Reshaping a nanobody against a dinitrogenase iron-molybdenum cofactor biosynthesis protein

The target, from Candidatus Woesearchaeota, possibly one domain of the full protein: MKVVVSAKSNDIKSEVDPRFGRCRYFIIAHIENKVITSIEIIENTAKELEHGAGTKAAEIVAETGAKVLITGRLGPNAIEALSHFGIQAYSATCDINSAIKDFIDEKLKRI

The starting binder, a nanobody numbered sequentially along its chain: QVQLQESGGGLVQAGGSLRLSCAASGRTSGLSNMAWFRQTPGKEREFVAAIIFTIDETLYADSVKGRLTISRGNAKNTVSLQMNVLKPDDTAVYYCAARDSGRDGGYKYWGQGTQVTVSS

Modelled complex:
Amino acid sequence: MKVVVSAKSNDIKSEVDPRFGRCRYFIIAHIENKVITSIEIIENTAKELEHGAGTKAAEIVAETGAKVLITGRLGPNAIEALSHFGIQAYSATCDINSAIKDFIDEKLKRI
Amino acid sequence: QVQLQESGGGLVQAGGSLRLSCAASGRTSGLSNMAWFRQTPGKEREFVAAIIFTIDETLYADSVKGRLTISRGNAKNTVSLQMNVLKPDDTAVYYCAARDSGRDGGYKYWGQGTQVTVSS
């Protein structure tokens, strides 16, 4: 399973960035049997856009093949775009490792 | 294609140490990760540790944190698993695994495994 997290820095010890479209990085966590077995980090190129950052960020997440996103806040355009790609979003305000554990434990609120 | 060969398994008394090694050969330039998994008969394969080459980070299962250490080996395309303070529960077949940077799968390449047996 792949889970994408909006991140403030390029490190799994980072906090979840509450901004989806304007976050600096996306961290892609690979989960097997409730354990993180690999991570990848990509820059969010949508953060530079004058308009449409949320929609472009949703496209970036979709291109990873992930169907789960952990972030803080979503605007209506981002919600619509994520829904179009079949991506379910969850809210977290903690460090990324804790947010992923909370997702695995079904403790996160769906957006 | 990538081939993985484990070495260093064996029998050790509880509290003892072993060092496992895994050498990768073939088309290794595309590998993003190498990892160790372990399996006991009748149980699902369990993640132990990984080293992620692209960001120079390591990951550990909670059950082995502080006792087992993954690192790059001295030889190119080699990783090691230093295993300290071994317990009978660490008895398993240990598999080396590797992942390329592709987005379509998990760990794609697997060794044949090496037996580690920890006697009490």
């Amino acid at each position: 399973m792949k889970v994408v997290v909006s991140a403030k820095s390029n490190d799994i010890k980072s906090e979840v960035d509450p901004r989806f479209g304007r976050c600096r990085y996306f961290i892609i966590a690979h989960i097997e049997n409730k354990v993180i077995t690999s991570i990848e980090i990509i820059e969010n190129t949508a953060k530079e856009l004058e308009h449409g950052a949320g929609t472009k960020a949703a496209e970036i997440v979709a291109e990873t093949g992930a169907k789960v996103l952990i972030t803080g806040r979503l605007g209506p355009n981002a919600i619509e775009a994520l829904s179009h790609f079949g991506i379910q979003a969850y809210s977290a305000t903690c460090d990324i490792n804790s947010a992923i554990k909370d997702f695995i434990d079904e403790k996160l609120k769906r957006i | 294609q990538v081939q993985l060969q484990e070495s260093g398994g064996g029998l050790v008394q509880a509290g003892g140490s072993l060092r496992l090694s895994c050498a990768a050969s073939g088309r290794t330039s595309g590998l993003s990760n190498m990892a160790w998994f372990r399996q006991t008969p009748g149980k699902e394969r369990e993640f132990v540790a990984a080293i992620i080459f692209t960001i120079d980070e390591t990951l550990y299962a909670d059950s082995v944190k502080g006792r087992l250490t993954i690192s790059r080996g001295n030889a190119k395309n080699t990783v090691s698993l230093q295993m300290n303070v071994l317990k009978p529960d660490d008895t398993a077949v240990y598999y080396c695994a590797a992942r390329d940077s592709g987005r379509d799968g998990g760990y794609k390449y697997w060794g044949q495994g090496t037996q580690v047996t920890v006697s009490s």

The site centred on the target's strand residues Val35 to Ile42, with neighbouring strands, the loop around Asp11 and helical Glu63 and Thr64. All structures and outcomes here were predicted by a model, and none was tested experimentally. Each variant carried changes to the binder and was compared with the template, the best design up to that point.

The first change was p.Arg99Lys, in CDR3, where arginine had packed against and hydrogen-bonded to target His30 and formed a salt bridge with Glu40. Predicted binding was stronger, and this became the template. Lysine kept the bridge and moved from His30 to target Ser38, while binder Ser32 and Asn33 gained hydrogen bonds to target Glu40 and the Ile39 backbone, respectively. The slimmer side chain may have let CDR1 settle against the strand.

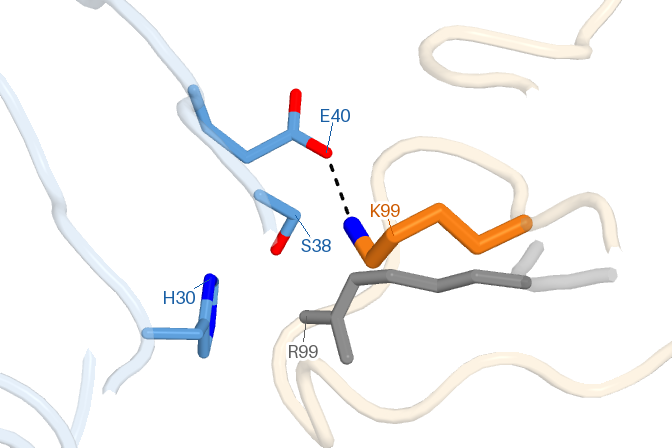
p.Arg99Lys near target His30, Ser38 and Glu40, with the old side chain gray, the new one orange and target residues blue. Throughout, dashed lines are the polar contacts of just the one model drawn; the description keeps to bonds found in a majority of the models.

In p.Ile55Arg + p.Arg103Thr, the CDR2 isoleucine had rested on target Asn10 and Ile41, and the CDR3 arginine had made a backbone hydrogen bond with target Lys2. The modelled interaction became much weaker, with no reliable placement of the binder. A charge beside Ile41 may have been unwelcome, but neither change could be singled out.

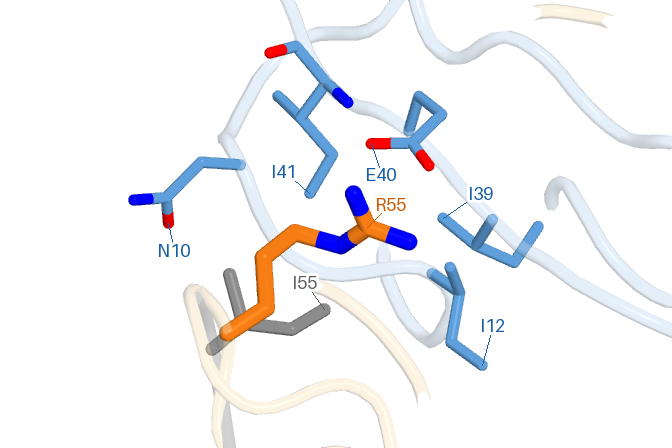
p.Ile55Arg, overlaid on the earlier pose, with target Asn10, Ile12, Ile39, Glu40 and Ile41.

Next came p.Asn33Ser in CDR1. The asparagine had lain against target Ser38 and hydrogen-bonded to Glu40 and the Ile39 backbone. This variant was far less likely to bind, by the model, and its position was uncertain. Serine was probably too short to span those partners.

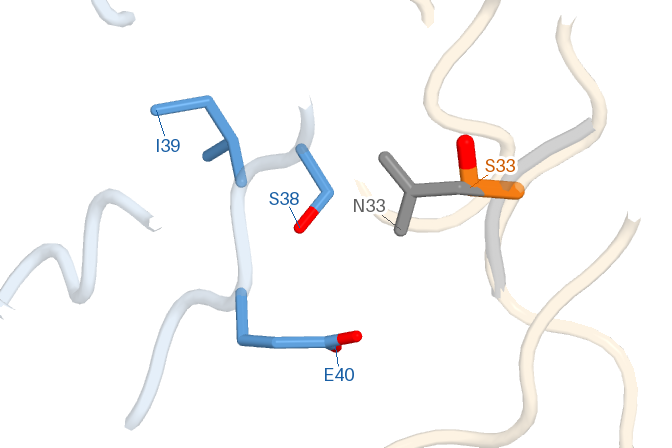
p.Asn33Ser, superposed on the earlier pose, beside target Ser38, Ile39 and Glu40.

The change p.Tyr107Gln replaced a CDR3 ring that had covered target Thr37 and Ser38 and hydrogen-bonded to the Thr37 backbone. It was expected to hurt greatly, and no trustworthy complex emerged. Glutamine could form hydrogen bonds too, so the broad, rigid ring was probably what it lacked.

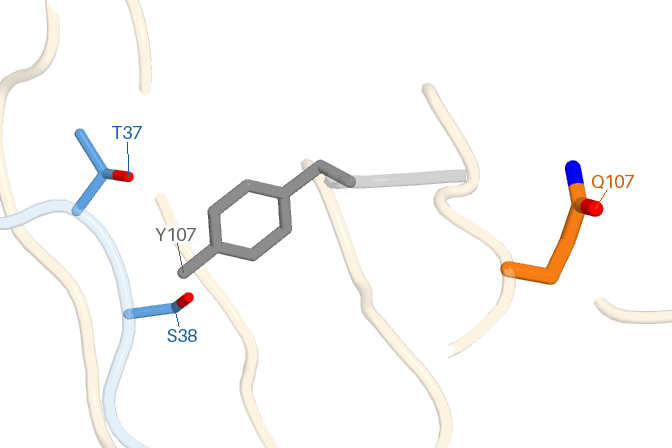
p.Tyr107Gln, placed on the earlier pose, with target Thr37 and Ser38.

With p.Arg103Tyr, the outgoing residue had offered only its backbone bond to target Lys2. The modelled interaction grew stronger, and the template took up the change. Tyrosine kept that bond, added a backbone bond with target His30 and packed against Ile28, Glu63 and Thr64. Its ring apparently filled unused space between strand and helix.

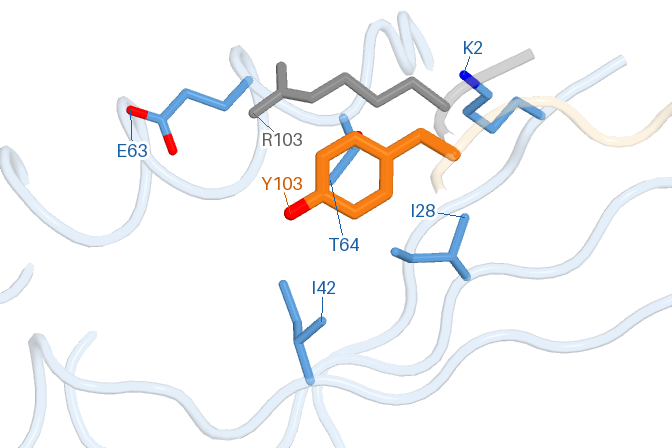
p.Arg103Tyr among target Lys2, Ile28, Ile42, Glu63 and Thr64.

The variant p.Asn33Leu + p.Tyr103Leu altered both the asparagine bonded to target Ile39 and Glu40 and the ring lying on Ile28, Glu63 and Thr64. Predicted binding was much weaker. Binder Leu33 still touched target Ser38 but lost the hydrogen bonds, while Leu103 kept its backbone bonds without the packing. Either loss could have been responsible.

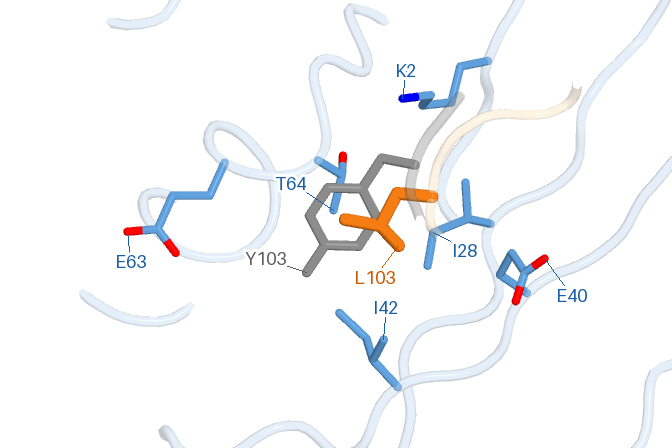
p.Tyr103Leu with target Lys2, Ile28, Glu40, Ile42, Glu63 and Thr64.

The change p.Ile55Phe enlarged the side chain resting on target Asn10 and Ile41. By the model, binding became less likely. Phenylalanine touched the same residues, while binder Tyr107 lost its packing on target Thr37. The extra bulk may have disturbed the fit without reaching anything new.

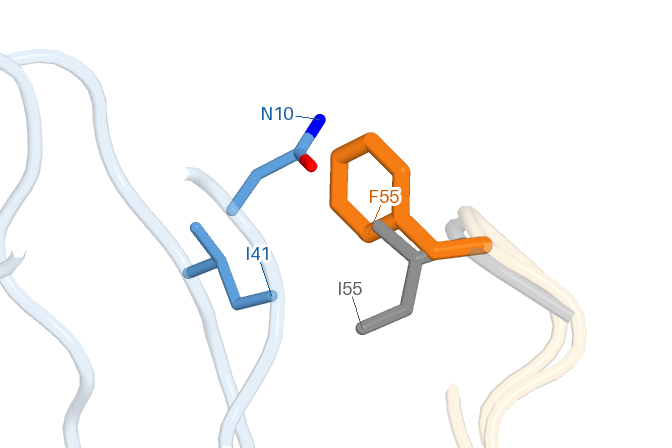
p.Ile55Phe beside target Asn10 and Ile41.

The variant p.Ile55Phe + p.Glu57Asn repeated that change and also replaced a CDR2 glutamate, which had formed a salt bridge with target Lys13 but sat near negatively charged Asp11. The pair was expected to help, and both entered the template. Binder Asn57 hydrogen-bonded to the target backbone at Asn10 and Ile12 and packed on Asp11, Ile12 and Ile39, while Phe55 now also reached target Tyr25. Since phenylalanine alone had hurt, the neutral amide probably made the difference by relieving repulsion and gripping the loop. Whether it needed the phenylalanine went untested.

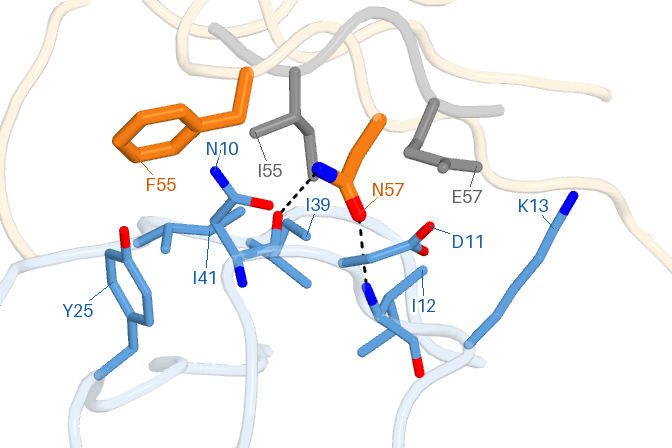
p.Ile55Phe + p.Glu57Asn with target Asn10, Asp11, Ile12, Lys13, Tyr25, Ile39 and Ile41.

In CDR3, p.Gly102Asn added a side chain where glycine had only grazed target Glu40. Predicted binding was essentially unchanged, so the template stayed. Asparagine remained just as peripheral, apparently finding nothing to hold.

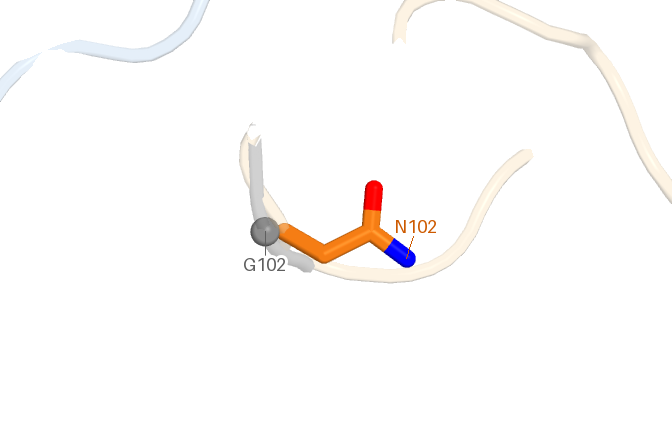
p.Gly102Asn, with no target residue near enough to draw.

The variant p.Gly102Tyr + p.Asp104Asn involved that glycine and an aspartate in marginal contact with target His30. The modelled interaction weakened sharply. Binder Tyr102 packed on target Glu40 and Asn104 stayed marginal, but binder Tyr103 lost its backbone bond to target His30 and its packing on Glu63. One or both changes may have distorted the loop, costing more than the new contact repaid.

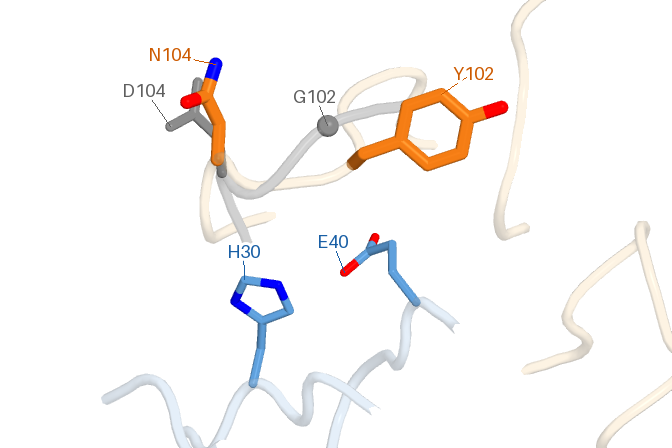
p.Gly102Tyr + p.Asp104Asn near target His30 and Glu40.

The change p.Lys99Gln neutralised the residue salt-bridged to target Glu40. It was expected to hurt badly. Glutamine only brushed target Ser38, the binder shifted, and its Ser32 and Asn33 lost their bonds to target Glu40 and Ile39. The charge pair seemed to hold the neighbouring CDR1 contacts in register.

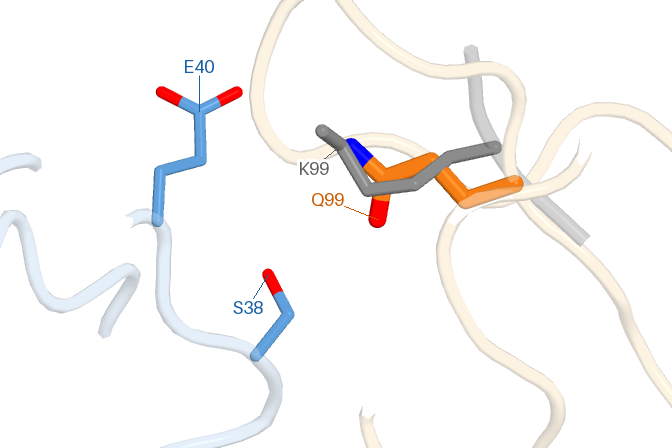
p.Lys99Gln with target Ser38 and Glu40.

With p.Ser101Gly, CDR3 gave up a side chain that had scarcely met target Glu40. The variant was about as likely to bind, by the model, and was not kept. Glycine was similarly distant, suggesting that the hydroxyl had contributed little.

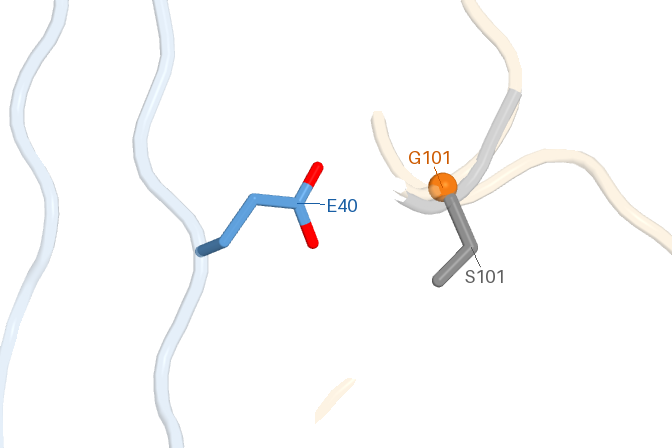
p.Ser101Gly near target Glu40.

The change p.Tyr103Gly removed the ring from target Ile28, Glu63 and Thr64. Predicted binding was weaker. The backbone bond to target Lys2 survived, but the packing and the His30 bond did not. Binder Gly102 gained a backbone bond to target Glu40 as binder Ser32 lost its bond there, a trade that apparently could not replace the ring.

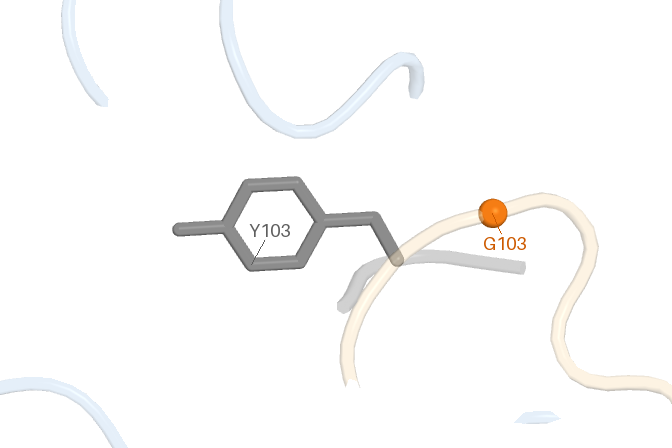
p.Tyr103Gly, with the old binder overlaid on the new pose and no target residue close enough to draw.

The change p.Tyr103Arg put the starting residue back in place of that same packed ring. The modelled interaction was far weaker. Arginine retained only the backbone bond to target Lys2, and binder Asn33 lost its packing on target Ser38. These contacts did not clearly explain why it fared worse than glycine, though positive charge near Lys2 may have contributed.

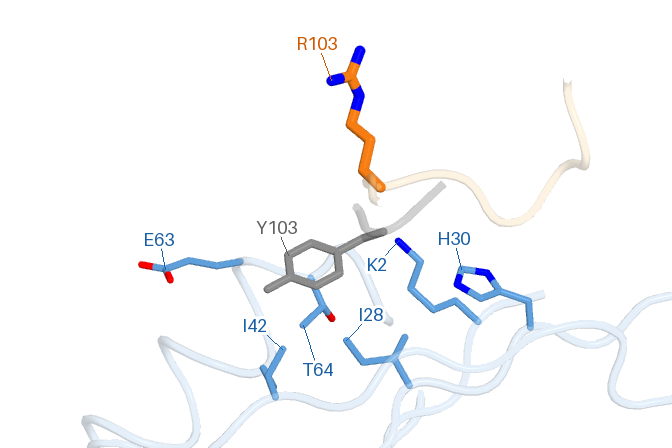
p.Tyr103Arg among target Lys2, Ile28, His30, Ile42, Glu63 and Thr64.

In p.Thr58Glu + p.Lys99Gln, the CDR2 threonine had lightly touched target Ile12, and the lysine had paired with target Glu40. Binding became much less likely, by the model, which found no dependable arrangement. Losing the lysine had been very costly by itself, so the glutamate's effect remained unknown.

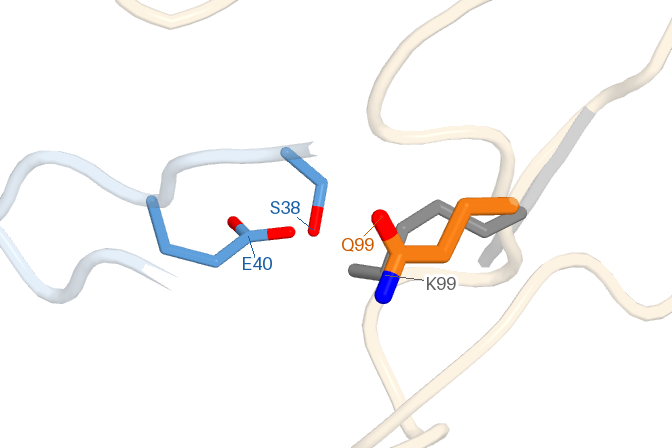
p.Lys99Gln, superposed on the earlier pose, beside target Ser38 and Glu40.

The change p.Tyr103Phe took the hydroxyl off the ring lying against target Ile28, Glu63 and Thr64. It was expected to make little difference, and the template kept tyrosine. Phenylalanine preserved that packing and the backbone bonds, and also touched target Ile42. The ring therefore seemed to matter more than its hydroxyl.

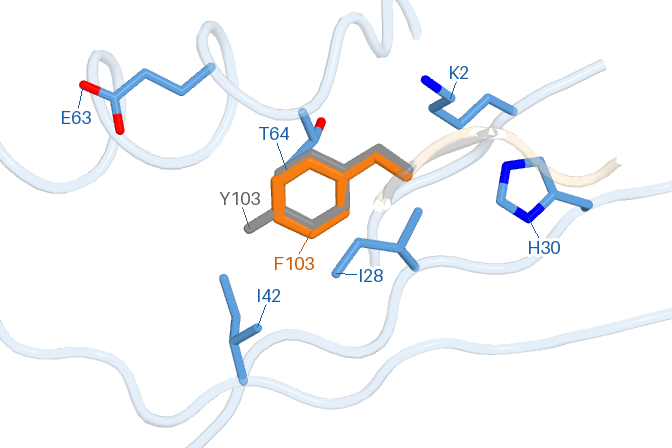
p.Tyr103Phe with target Lys2, Ile28, His30, Ile42, Glu63 and Thr64.

The best design overall carried p.Ile55Phe + p.Glu57Asn + p.Arg99Lys + p.Arg103Tyr. Its interface was modelled with confidence, and its predicted binding was far stronger than at the start.

Its sequence: QVQLQESGGGLVQAGGSLRLSCAASGRTSGLSNMAWFRQTPGKEREFVAAIIFTFDNTLYADSVKGRLTISRGNAKNTVSLQMNVLKPDDTAVYYCAAKDSGYDGGYKYWGQGTQVTVSS

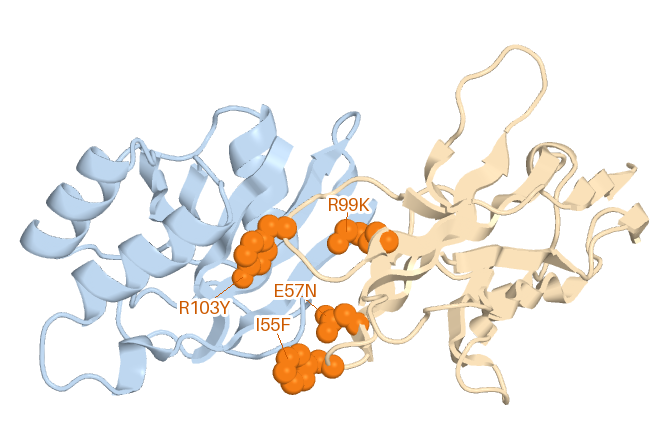
The whole final complex, with the target pale blue, the binder pale orange and side chains that differ from the start as orange spheres.

The predictions favored a binder that held the target's central strand with Lys99 paired to Glu40, Asn33 bonded to the Ile39 backbone and Tyr107 covering Thr37 and Ser38. On one flank they favored an aromatic ring at binder position 103, tyrosine or phenylalanine, against target Ile28, Glu63 and Thr64. On the other they favored neutral Asn57 against the target's Asp11 loop, with Phe55 supported only alongside it. Binder positions 101 and 102 tolerated the modest changes tried singly but gained nothing. The things to avoid were losing the charge at 99, shortening the side chain at 33, giving up the ring at 103 or 107 and, less certainly, altering the loop on both sides of 103 at once.